# Shaping a minibinder against a sigma-E factor

The target is an RNA polymerase sigma-70 factor of the sigma-E family, from Streptomycetaceae.

Target sequence: MEFEQFAADQWGRLRRTGFLLSGDWHAGEDLAQETLIKVASRWWSIRSQDRAAAFARKALVRTWIDWQRKRSSGELPVDEVQPAAVTSAESGPDDRVLLVDALRRIPPVQRAVLVLRFWEDRSVEETAALLGRKPATVRSDTARGLERMRQLLDGFEAESEVEVAGKGVGR

Starting binder, our first template: MDDAEILIRLFKFVIEESKNDPETKVVFLTFLAKVVAAVVEDKDKESQLEILREIIDYLSEHEEDEDVRDVIESLRKLYEKIESR

All structures and effects described here are predictions from a structural model, plausible but never measured.

## The center of helix 2

What happens if we make V26I + F31P in the binder's second helix?

Result: Computed binding goes down sharply, and the mutant cannot be placed reliably. V26 only grazes target R16, but F31 lies against target L114, W119 and M149. Proline removes that aromatic ring and tends to break helices, making it the likelier culprit.

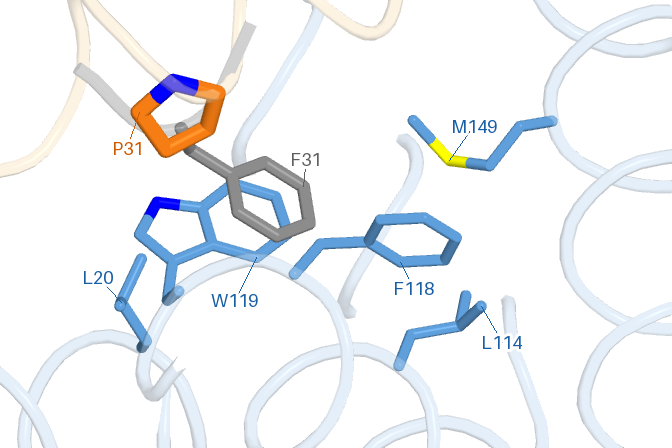
F31P near target L114, W119 and M149, with the old side chain gray, the new one orange and target residues blue. These views use one predicted model apiece and draw its polar contacts as dashes; some don't hold up in repeat predictions, and the text doesn't count them.

How about T24Y + F28I, earlier in that helix?

Result: This mutant is expected to be a weaker binder. Y24 keeps target F19 and reaches target V100, but loses threonine's hydrogen bond to target W25. Where F28 rests on target F19, L99, V100 and L103, isoleucine merely brushes target L20 and L99. New contacts, from E17 to target R96 and F31 to target L103, apparently cannot compensate.

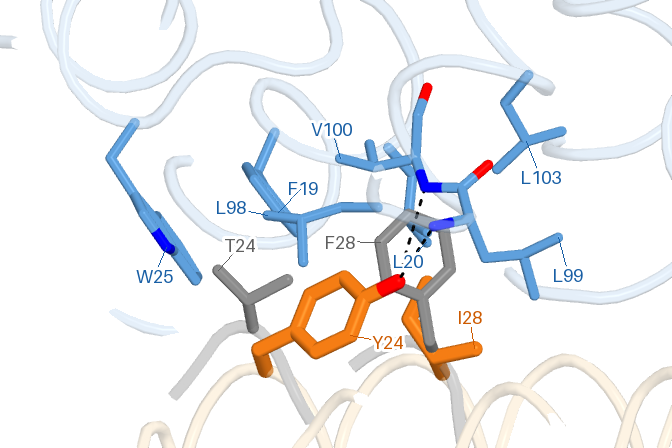
T24Y + F28I among target F19, W25, L99, V100 and L103.

Suppose we combine the two helices in D3S + F31V?

Result: The pair is predicted to be strongly deleterious, leaving no dependable binding mode. D3 has no lasting target contact here, so suspicion falls on valine, which is hydrophobic but probably too small to replace the ring.

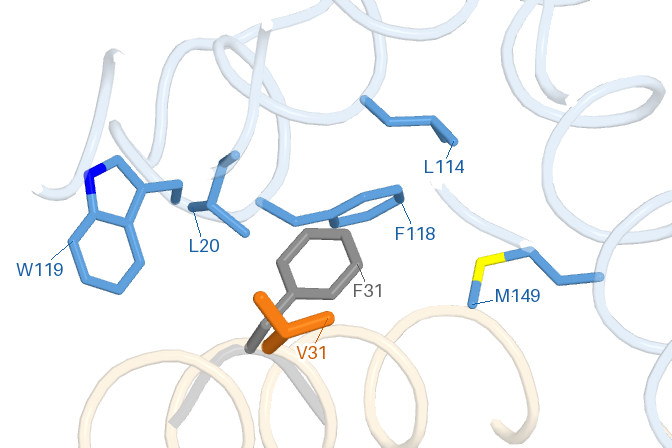
F31V beside target L114, W119 and M149.

What does L10N + S18G + F31Y do?

Result: It scores far below the template, with no convincing placement. L10, which leans on target L153, turns polar; loop residue S18, at the edge of target V97, becomes more flexible; and ring 31 gains a hydroxyl in hydrophobic surroundings. Any of these could contribute.

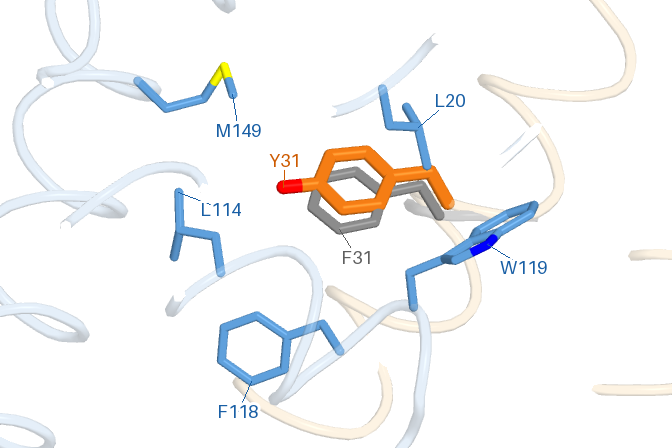
F31Y with target L20, L114, F118, W119 and M149.

What would you expect from R9E + E23M + V27I?

Result: These mutations are predicted to destabilize the complex severely, and its arrangement becomes uncertain. In the template, R9 forms a salt bridge with target E157, and E23 with target R15; neither replacement has the charge for that. V27 nestles among target R16, F19, L20, W25 and W119, where isoleucine may be too large.

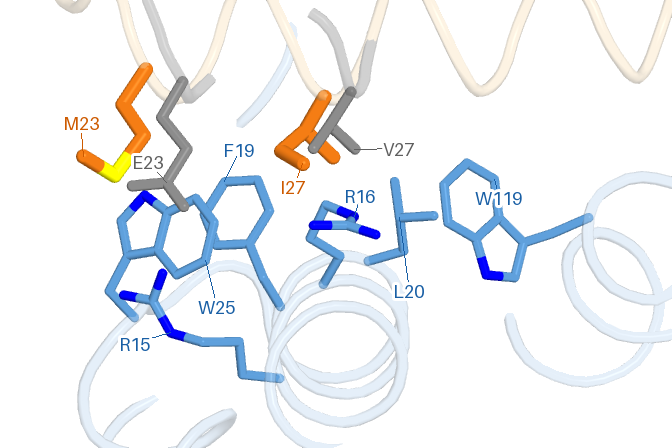
E23M + V27I near target R15, F19, W25 and W119.

And from E17D + V27L + F28D?

Result: A much weaker binder is expected, with no clear docking position. E17 only skims target V97 and L98. More likely costs are crowding at 27 and a charge at 28, against the hydrophobic patch around target F19 and L99.

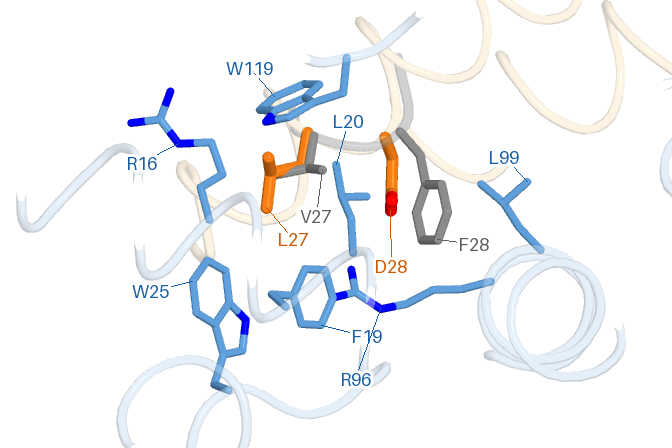
V27L + F28D facing target F19, L20, W25 and L99.

## Around target F118 and L153

How does R9K + K34A, altering a basic residue on each helix, fare?

Result: Computed binding goes down steeply. K9 preserves the salt bridge to target E157 but leaves target L153. A34 still touches target F118 but loses target W119 and the salt bridge to target D121. Long side chains seem useful here for both packing and charge.

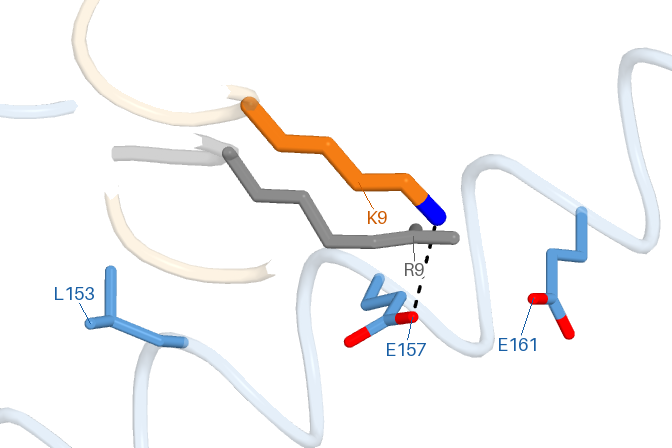
R9K alongside target L153, E157 and E161.

What if we exchange hydrophobic residues with I6M + V35M + V39I?

Result: The mutant is expected to be a stronger binder and becomes the template. M6 retains target R150 and L153, while position 39 still has no steady partner. V35 scarcely reaches the surface, whereas the longer, flexible M35 settles against target F118 and M149. That is a plausible source of the gain, though it is not tested alone.

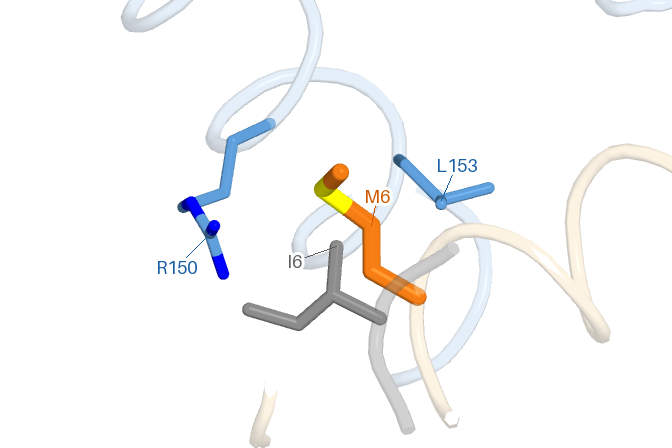
I6M next to target R150 and L153.

What follows from V27D + M35K on helix 2?

Result: This is predicted to be highly deleterious, and no trustworthy complex emerges. Position 27 faces target F19, L20 and W119, and position 35 faces target F118 and M149. Burying charges against such nonpolar groups is probably costly.

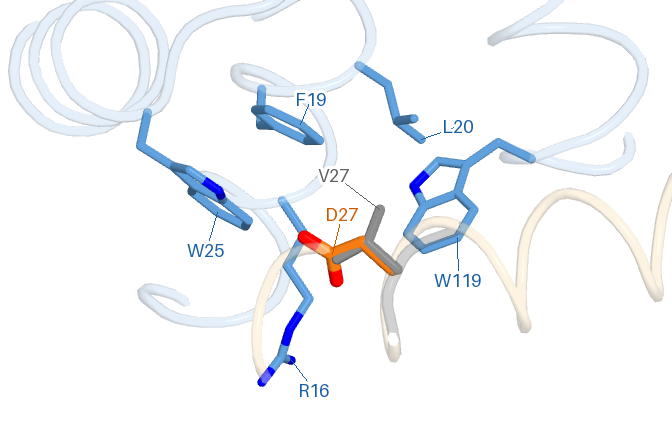
V27D, laid onto the earlier design's pose, among target R16, F19, L20, W25 and W119.

## The stretch from target V97 to V100

Where does D2S + F28L take us?

Result: Computed binding goes up, and both mutations join the template. Position 2, near the binder's N-terminus, has no stable contact either way. L28 keeps target F19, L99 and V100 but gives up target L103. Leucine seems to fit better than the earlier isoleucine, but the contacts do not explain a gain over phenylalanine.

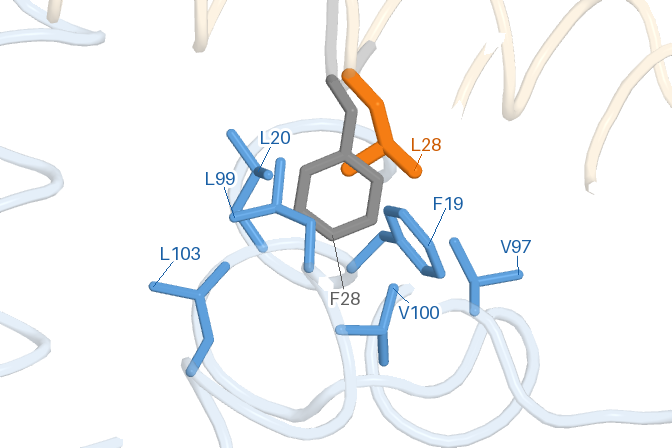
F28L amid target F19, L99, V100 and L103.

What about E17Q + A38G, one on each helix?

Result: The pair is predicted to stabilize the complex and is carried forward. Like glutamate in the template, Q17 touches target V97 and hydrogen-bonds to the backbone of target L98, now without a charge. G38 largely withdraws from target F118, while I39 gains target L146. Either the neutral amide or this repacking might help.

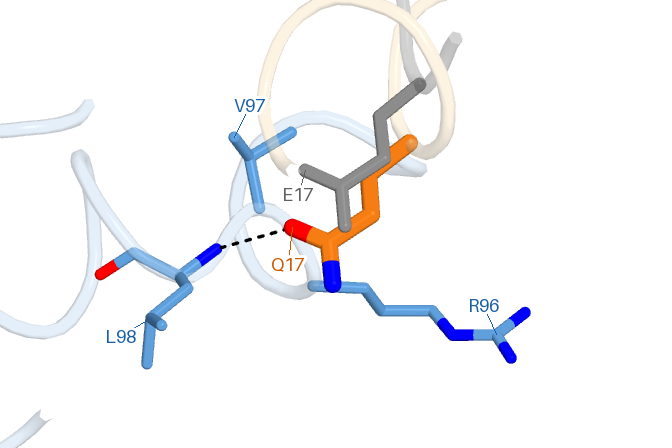
E17Q by target R96, V97 and L98.

How does the complex respond to F13H + E23D?

Result: The change is predicted to be neutral, so the template stays. H13 keeps target L98, trades target L153 for F156, and hydrogen-bonds to target E157. The shorter D23 holds the salt bridge to target R15 but loses target W25. Gains and losses may cancel.

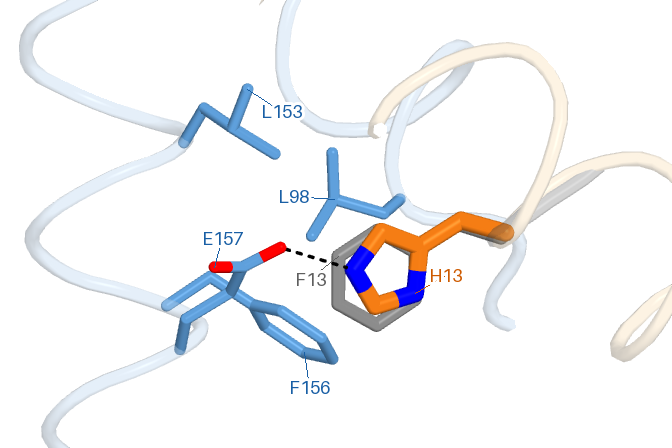
F13H with target L98, L153, F156 and E157.

## The start of helix 1 and target R150

What comes of M6R + L10F?

Result: It scores below the template. R6 swaps packing against target R150 and L153 for a salt bridge to target D154, and F10 adds target L98 and L99. F31 and K34 also gain contacts, but M1 leaves target L153, D3 loses its salt bridge to target R150, and R9 stops packing against target E157. Loosening this end of helix 1 may outweigh the additions.

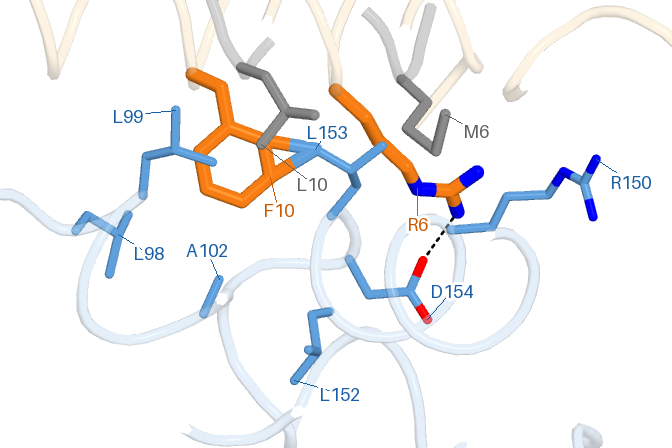
M6R + L10F near target L98, L99, R150, L153 and D154.

And if we try M6D + T24N + M35Y?

Result: Computed binding goes far down, with no reliable pose to inspect. Aspartate replaces the methionine lying on target R150 and L153, asparagine may disturb the hydrogen bond to target W25, and tyrosine may crowd target F118 and M149. We cannot separate these effects.

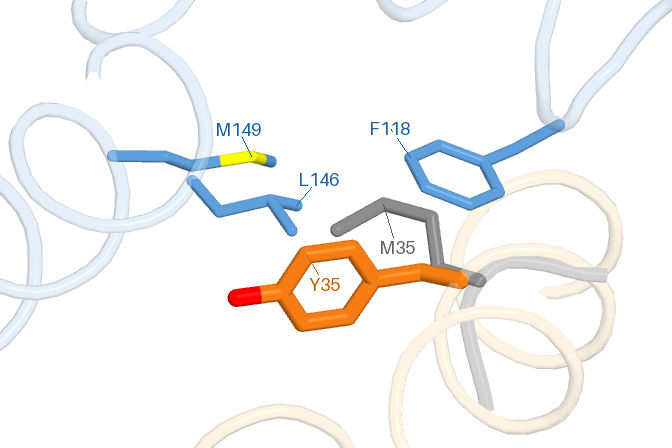
M35Y beside target F118, L146 and M149.

What do the aromatic rings of M6W + T24F bring?

Result: The mutant is expected to be a far weaker binder. W6 adds target M149, though M1 loses target L153. F24 keeps target F19 and reaches target V97 and V100, but cannot hydrogen-bond to target W25. As with Y24, extra bulk may be a poor trade for threonine's fit.

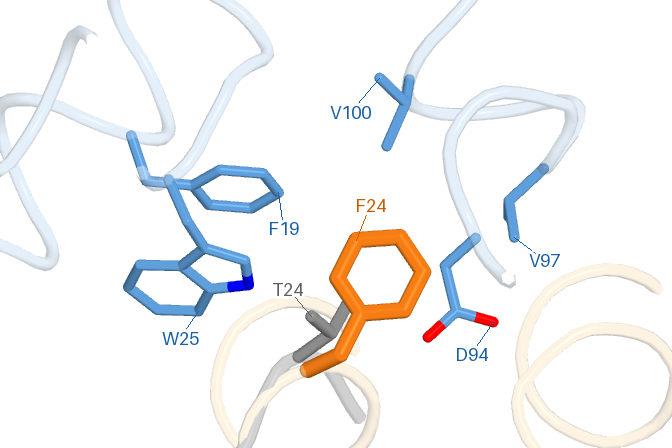
T24F among target F19, W25, V97 and V100.

## Polar contacts with target E157, L98 and D121

What is the effect of F13Y + Q17E on helix 1?

Result: It scores about level with the template and is not kept. Y13 adds target F156 and a hydrogen bond to target E157, while E17 makes the same contacts as glutamine. As with H13, the new bond comes with no net predicted gain.

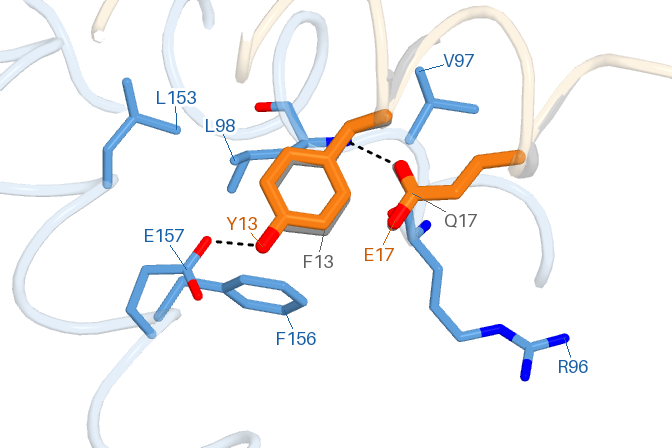
F13Y + Q17E with target V97, L98, F156 and E157.

How does Q17M + K34H compare?

Result: It is predicted to be deleterious. M17 stays on target V97 but loses the hydrogen bond to target L98. H34 contacts target F118 and bonds to its backbone, yet gives up target W119 and the salt bridge to target D121. L28 also leaves target F19. These losses seem to outweigh new contacts made by R9 and F31.

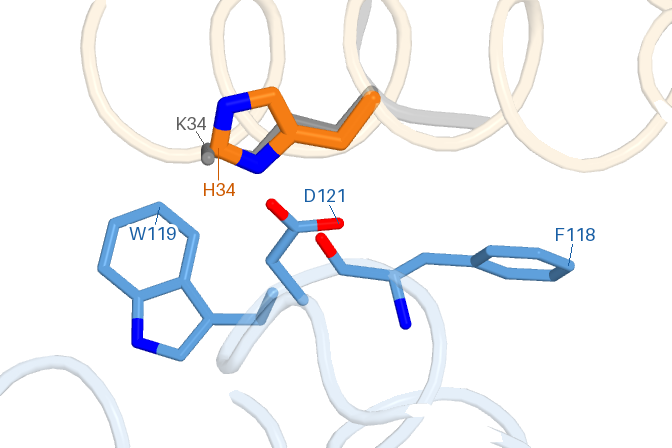
K34H facing target F118, W119 and D121.

## The whole interface

The best design carries D2S + I6M + E17Q + F28L + V35M + A38G + V39I. It is expected to be a much stronger binder than the start, and its interface is modelled with confidence.

Final sequence: MSDAEMLIRLFKFVIEQSKNDPETKVVLLTFLAKMVAGIVEDKDKESQLEILREIIDYLSEHEEDEDVRDVIESLRKLYEKIESR

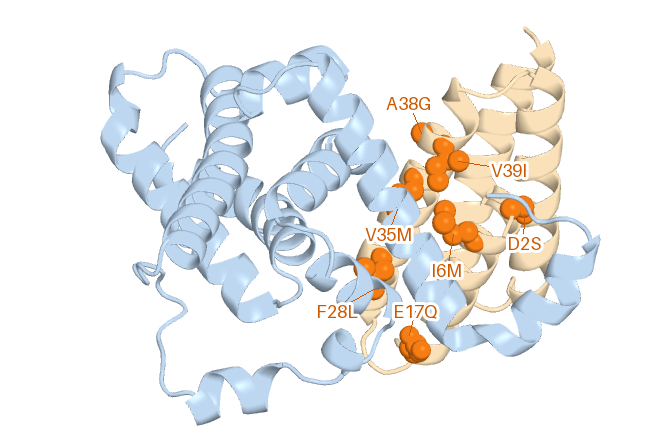
The final complex, with the target pale blue, the binder pale orange and side chains that differ from the start as orange spheres.

So what does this target want? Every mutant combines mutations, so preferences at single positions are inferences. The predictions favor a closely fitted hydrophobic face on helix 2: valine at 27 and leucine at 28 around target F19, phenylalanine at 31 against target W119, and methionine at 35 reaching target F118 and M149. On helix 1, they favor methionine at 6 and leucine at 10 against target L153, while position 13 appears to accept several kinds of ring.

Around that core, they favor matched polar groups: T24 for target W25, Q17 for the backbone of target L98, an acid at 23 for target R15, and long basic residues at 9 and 34 for target E157 and D121. They argue against charges at 6, 27, 28 or 35, replacing F31, large rings at 24, and giving up the salt bridge at 34.